# Reshaping a nanobody interface on a GYD domain-containing protein

The surface covered by this nanobody (VHH) is a helical stretch of the target, together with the loop and strand that follow it. The target is a GYD domain-containing protein from Rhodobacterales. All structures and effects on binding described here come from computational prediction, and none from experiment.

Target sequence: MTLQLLCSFTATDDGWQAAYDQSAETRAQAGLTQLQLWRAADEPGTVWALYGVNDRAKAQGWLDGAAQLSGGRVASASFLTTL

Starting nanobody: QVQLQESGGGLVQAGDSLRLSCAASGRTSSISTMGWFRQAPGKEREFVAASGSYTEYADSVKGRFTISRNNAKNTVYLQMNSLKPEDTAVYYCVAVLRDVNAYTGTQTVTEYWGQGTQVTVSS

In silico complex, binder last:
């Protein structure tokens, strides 16, 4: 089964996209591969992302690290397995 | 709830150093990350530095600013060296609390922000 991570972000600041894009290398080092990026249709300040997870411990380290503030301000995260 | 108390701001000259402190109180055992943002007049609030399981800096402050954390005191520090007029801003402390839903395993985040401390760097 392939492990995935579904995140939401507080993306109310105009600079959110730039901060997110600048953090791509940090996400890659955490073993995250971006599969989808969405803006919530009914909540314009919310972005959702789906990532493939190569290493759960590194992904959790990313969630526990500076990326919560530097990389787009994660608001929620759930690890998921493909059915 | 978490309360944040910032200190250490002030007026300095270019090239000087300044050390900011931010003490967290309340439900501090859930704090995963602490950090600093800043907002200069007429600009968007921008990330400066954060410390959690790893540490990151904005490119504009790398090599000049150092974030450190005393977990026993729930306090984060920002050592600012070689200050430039461009560093003039209100500096905000931020603490991030992570909660895990016992039924779903979903991790949710709440951010607490300080009131800010003014740093002014004259040329």
């Amino acid at each position: 089964m392939t492990l995935q991570l579904l995140c939401s972000f507080t993306a109310t600041d105009d600079g959110w996209q730039a901060a997110y894009d600048q953090s791509a290398e940090t996400r890659a080092q955490a073993g995250l591969t971006q599969l989808q990026l969405w803006r919530a249709a009914d909540e314009p300040g919310t972005v959702w992302a789906l990532y493939g997870v190569n290493d759960r411990a590194k992904a959790q380290g990313w969630l526990d690290g500076a990326a919560q503030l530097s990389g787009g301000r994660v608001a929620s995260a759930s690890f998921l397995t493909t059915l | 709830q978490v309360q944040l108390q910032e200190s250490g701001g002030g007026l300095v000259q270019a090239g000087d150093s300044l050390r900011l402190s931010c003490a967290a109180s309340g439900r501090t055992s859930s704090i995963s990350t602490m950090g600093w943002f800043r907002q200069a007049p007429g600009k968007e609030r921008e990330f400066v530095a954060a410390s959690g399981s790893y540490t990151e800096y904005a490119d504009s402050v790398k090599g000049r600013f150092t974030i450190s954390r005393n977990n026993a005191k729930n306090t984060v520090y920002l050592q600012m060296n070689s200050l430039k007029p461009e560093d003039t801003a209100v500096y905000y402390c931020v603490a991030v609390l992570r909660d895990v839903n016992a039924y779903t395993g979903t991790q949710t985040v709440t951010e607490y922000w300080g009131q800010g401390t003014q740093v002014t760097v004259s040329s």

Residues are numbered sequentially along each chain, without an antibody numbering scheme. Each variant is built on and compared with the current lead, initially the starting nanobody. Replacements are always in the binder.

1. Y54→F/T108→V, in CDR2 and CDR3, is predicted to be neutral and is not kept. Binder Y54 lies against target T26, W62 and G65 to A67, and hydrogen-bonds to the A67 backbone. Phenylalanine retains only the packing on G65 and A66, while either residue at 108 merely grazes the target.

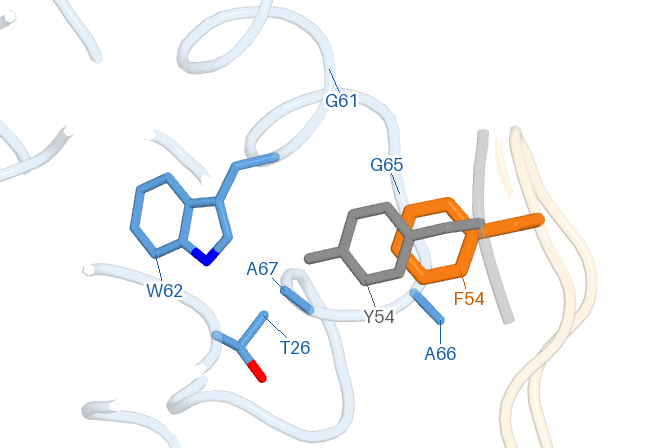
Y54→F near target T26, W62 and G65 to A67, with the old side chain gray, the new one orange and target residues blue. These views use one predicted model apiece and draw its polar contacts as dashes; the text counts only contacts that most of the models share.

2. Y54→F alone ranks worse. The hydrogen bond to target A67 and the contact with W62 disappear, and binder S53 loses hydrogen bonds too, suggesting that the hydroxyl helps seat CDR2. The contacts do not explain why the previous pair fared better.

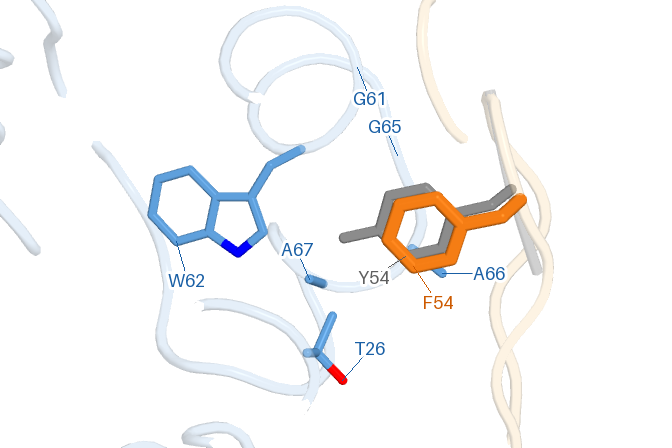
Y54→F beside target T26, W62, A66 and A67.

3. S53→W, in CDR2, is computed to be unfavorable. Serine hydrogen-bonds to the backbone of target G61, D64 and G65, whereas tryptophan only rests on G61. The large ring probably prevents a close approach to the helix.

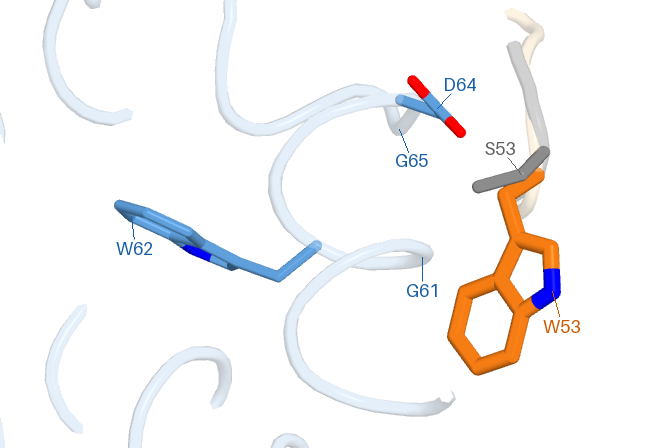
S53→W beside target G61, D64 and G65.

4. With E56→W, also in CDR2, the modelled interface deteriorates sharply. Glutamate packs on target A66 and hydrogen-bonds to S70. The variant cannot be placed on the target with confidence, so poor room for tryptophan is only a possible explanation.

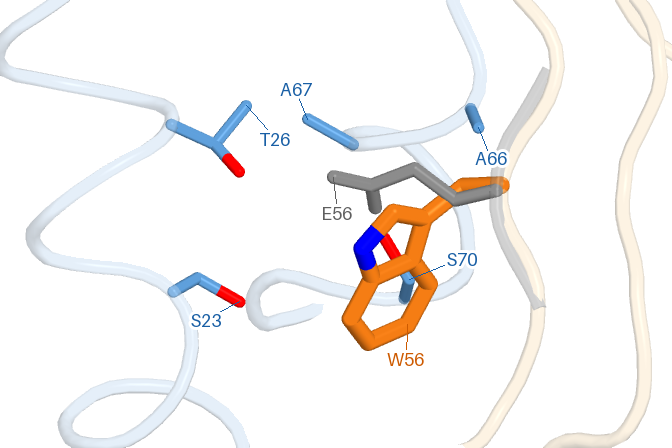
E56→W, overlaid on the earlier design's pose, near target T26, A66 and S70.

5. V109→Y, in CDR3, ranks far better and becomes the current lead. Valine contacts only target A75, through packing and a backbone hydrogen bond. Tyrosine keeps both, extends across target L63, Q68 and V74, and hydrogen-bonds to Q60 and D64. It appears to fill a largely nonpolar space between helix and strand that valine leaves open.

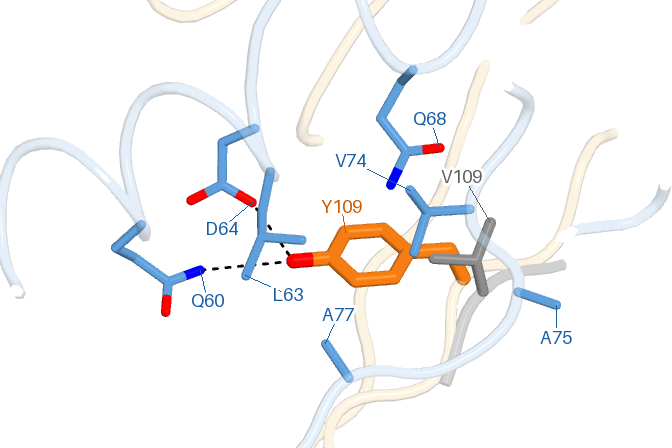
V109→Y among target Q60, L63, D64, Q68, V74 and A75.

6. T106→L/Y109→F, both in CDR3, is predicted to be beneficial, and the pair is carried forward. Position 106 gives up its hydrogen bond to target S78 and is left with little contact. Phenylalanine loses the bonds to target Q60 and D64 but keeps the packing and adds S76. Binder R45 also gains a salt bridge to target D13. Neither replacement can be credited separately.

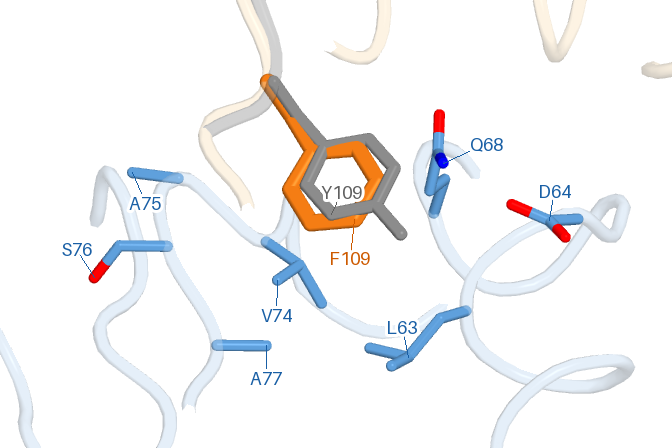
Y109→F among target L63, Q68, V74, A75 and S76.

7. The calculation disfavors S53→K. Lysine touches target G61 and D64, and its backbone bonds to Q68, but serine's hydrogen bonds vanish, as do those of binder T33. No salt bridge forms with target D64, and the long side chain seems to unsettle the close fit.

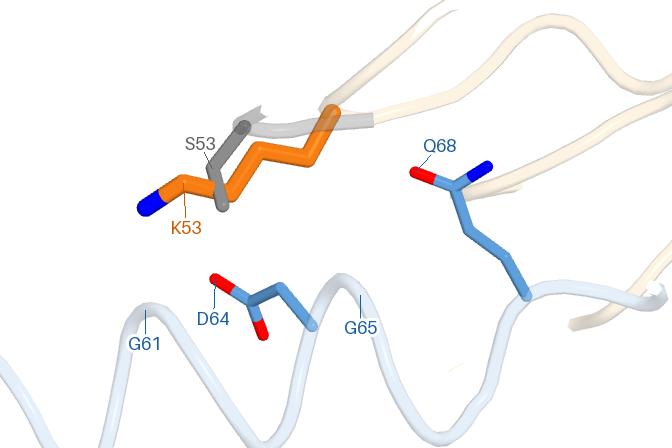
S53→K near target G61, D64 and Q68.

8. With T33→V, in CDR1, the modelled interface improves, making this the current lead. Threonine hydrogen-bonds to the backbone of target D64 and G65 and touches L69. Valine, similar in shape but nonpolar, packs against all of these and Q68. Snug packing may be worth more here than a hydroxyl, which must shed water to bind. The salt bridge from binder R45 is lost along the way.

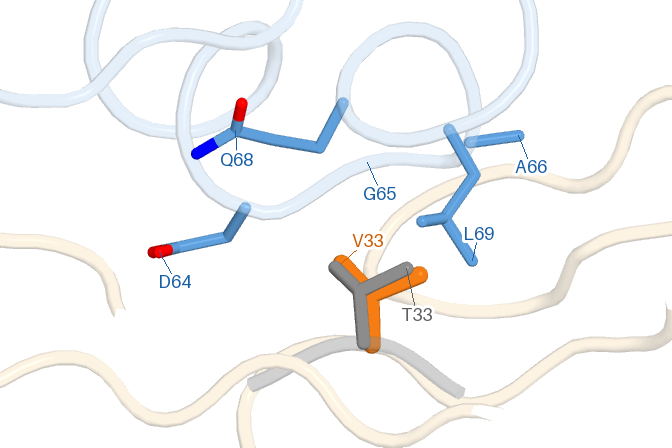
T33→V against target D64, G65, Q68 and L69.

9. Y54→G/Q107→A, in CDR2 and CDR3, ranks far worse. Glycine gives up nearly all of tyrosine's contacts. Alanine keeps the backbone hydrogen bond to target A77 but loses glutamine's bond to Q60. Either loss, or both, could be responsible.

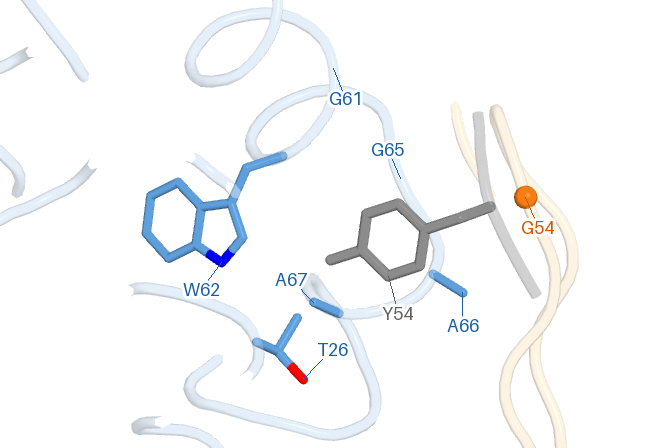
Y54→G near target T26, W62, A66 and A67.

10. V33→A is predicted to be strongly deleterious. Alanine only brushes target D64 and G65 and no longer reaches Q68 or L69, while binder Y54 loses part of its own contact. Valine's branches probably fill space that a lone methyl group cannot.

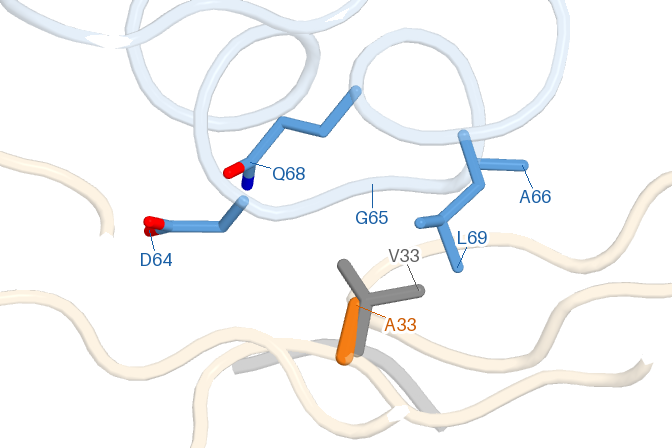
V33→A facing target D64, G65, Q68 and L69.

11. S53→T leaves the ranking essentially unchanged and is not adopted. Threonine reproduces serine's packing and hydrogen bonds with target G61 and D64. Unlike tryptophan or lysine, it preserves the short hydroxyl side chain that this position seems to need.

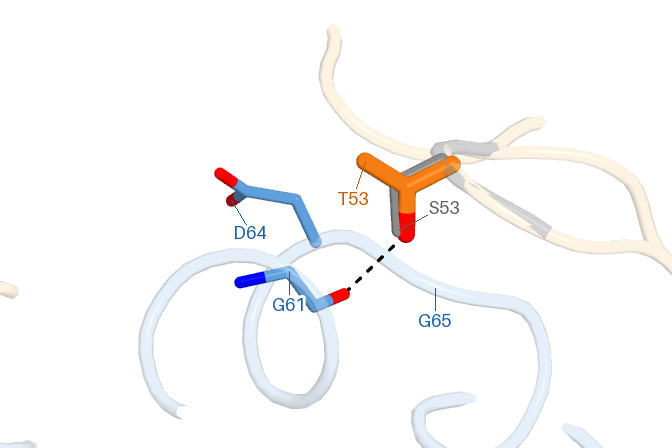
S53→T beside target G61 and D64.

12. Q107→R is computed to be unfavorable. Arginine keeps the hydrogen bonds to target Q60 and A77 and even adds packing on A77 and F79. However, it brings a positive charge close to target R56, and repulsion plausibly outweighs the extra contact.

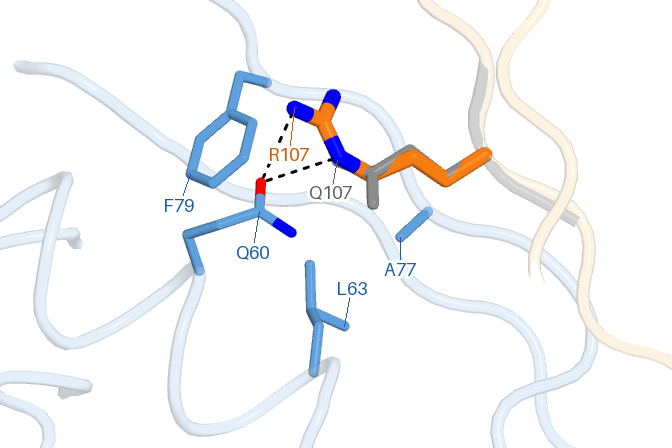
Q107→R near target Q60, A77 and F79.

13. G52→T, in CDR2, is strongly disfavored by the calculation. Glycine sits just at the edge of contact with target D64 and G65. Threonine presses on G65, while binder S32 loses its packing on D64, and binder V33 on both residues. The added side chain may act as a wedge between CDR1 and the helix.

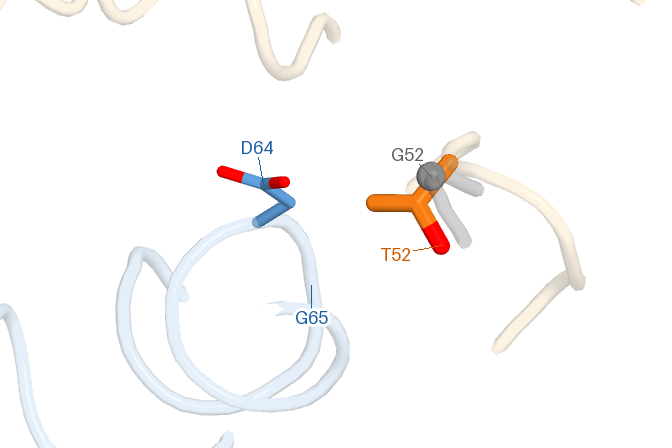
G52→T facing target D64 and G65.

14. F109→L is computed to be neutral, so phenylalanine stays. Leucine loses target L63 but still covers Q68 and V74 and keeps the backbone bond to A75. A sizeable hydrophobic side chain apparently suffices without being aromatic.

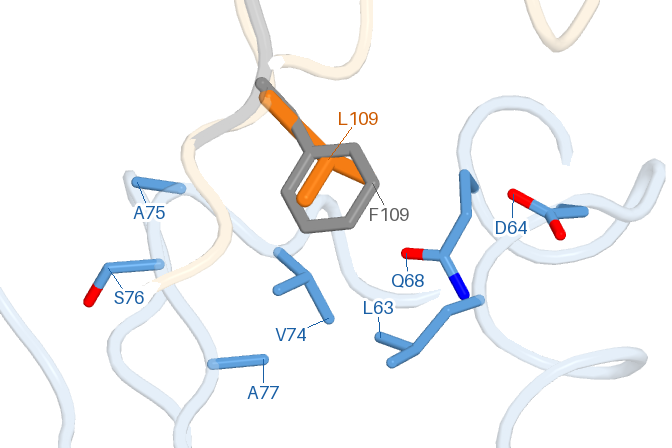
F109→L among target L63, Q68, V74 and A75.

15. V96→N, in CDR3, ranks about level with the current lead, which is retained. Valine packs on target L69, whereas asparagine scarcely meets it. Binder V33, F37, F47, A50 and V94 also surround that leucine, which may make this contact dispensable.

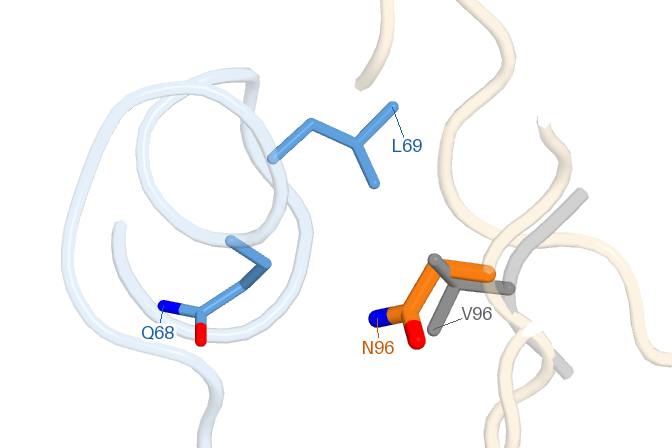
V96→N near target Q68 and L69.

16. With E111→D, in CDR3, the modelled interface holds steady, and glutamate remains. The shorter acid still forms the salt bridge to target R73, suggesting that the exact length matters little.

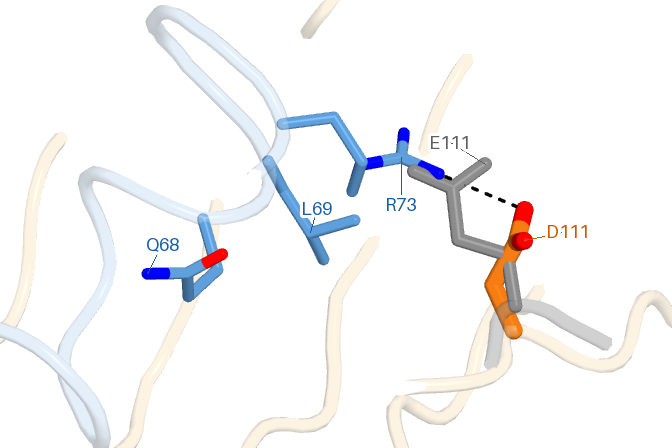
E111→D near target R73.

17. Y54→V/F109→Y ranks worse. Tyrosine at 109 recovers the hydrogen bonds to target Q60 and D64, but valine at 54 makes only faint contact with A66. Given the result for Y54→F, position 54 is the likelier cause, although this variant does not separate the two.

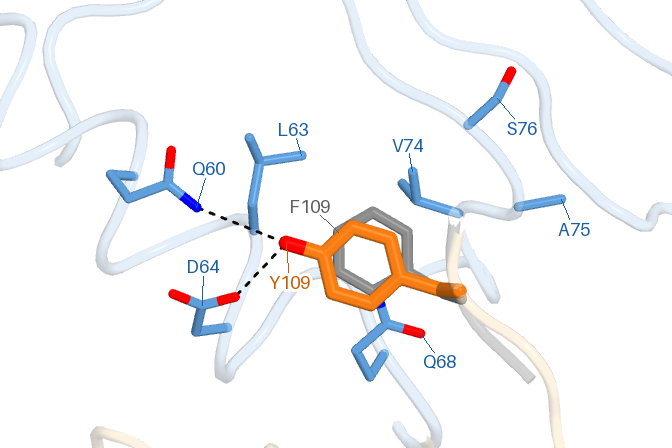
F109→Y among target Q60, L63, D64, Q68 and V74.

18. Y54→L is predicted to be deleterious. The backbone hydrogen bond to target A66 survives, but tyrosine's broad packing and its bond to A67 do not. As with phenylalanine, hydrophobicity alone seems a poor substitute for a ring tipped with a hydroxyl.

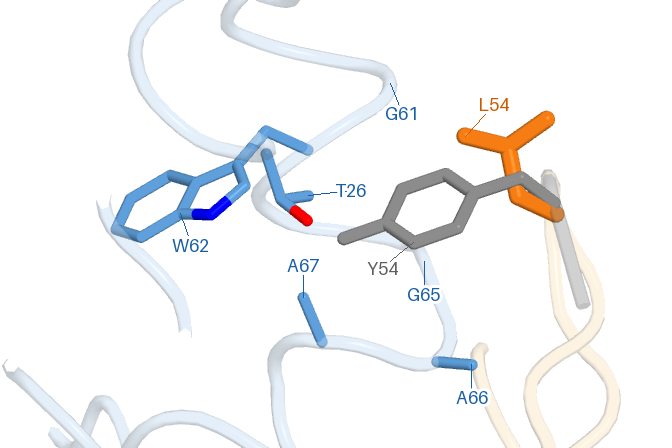
Y54→L near target T26, W62, A66 and A67.

19. Q107→G is computed to be highly unfavorable. The backbone bond to target A77 persists, but the side-chain bond to Q60 is gone. Glycine may also loosen the part of CDR3 that pairs with the target strand.

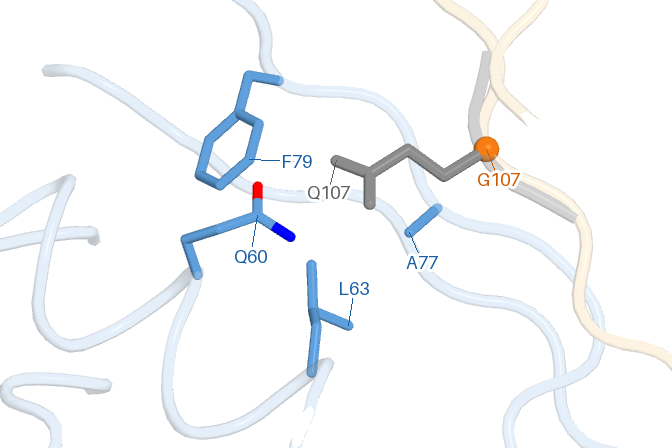
Q107→G near target Q60, A77 and F79.

The best design overall is variant 8, which carries T33→V/T106→L/V109→F relative to the start. It ranks far better than the starting nanobody, and its interface is predicted with confidence.

Final nanobody: QVQLQESGGGLVQAGDSLRLSCAASGRTSSISVMGWFRQAPGKEREFVAASGSYTEYADSVKGRFTISRNNAKNTVYLQMNSLKPEDTAVYYCVAVLRDVNAYTGLQTFTEYWGQGTQVTVSS

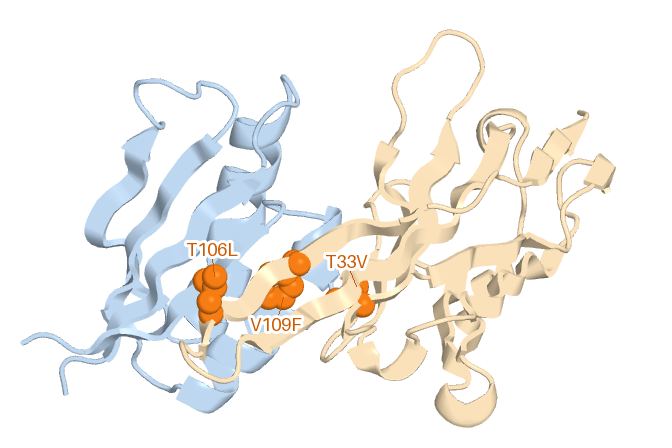
The final complex, with the target pale blue, the binder pale orange and side chains that differ from the start as orange spheres.

Against this target, the predictions favor a close fit to the helical stretch from Q60 to S70, with CDR3 backbone bonds to A75 and A77 on the strand. Binder position 109 needs a large hydrophobic side chain reaching target Q68 and V74, and phenylalanine and leucine serve about equally. Valine suits binder position 33, next to the nonpolar residues that enclose target L69.

In CDR2, the calculation prefers glycine at 52, serine or threonine at 53, tyrosine at 54 and glutamate over tryptophan at 56. In CDR3, it prefers glutamine at 107, bonded to target Q60, and accepts either acid at 111, opposite target R73. Binder position 96 tolerates asparagine.

The changes predicted to weaken binding, and so to be avoided, are added bulk at binder positions 52, 53 and 56, trimming the side chain at 33, 54 or 107, removing the hydroxyl at 54, and placing a positive charge near target R56.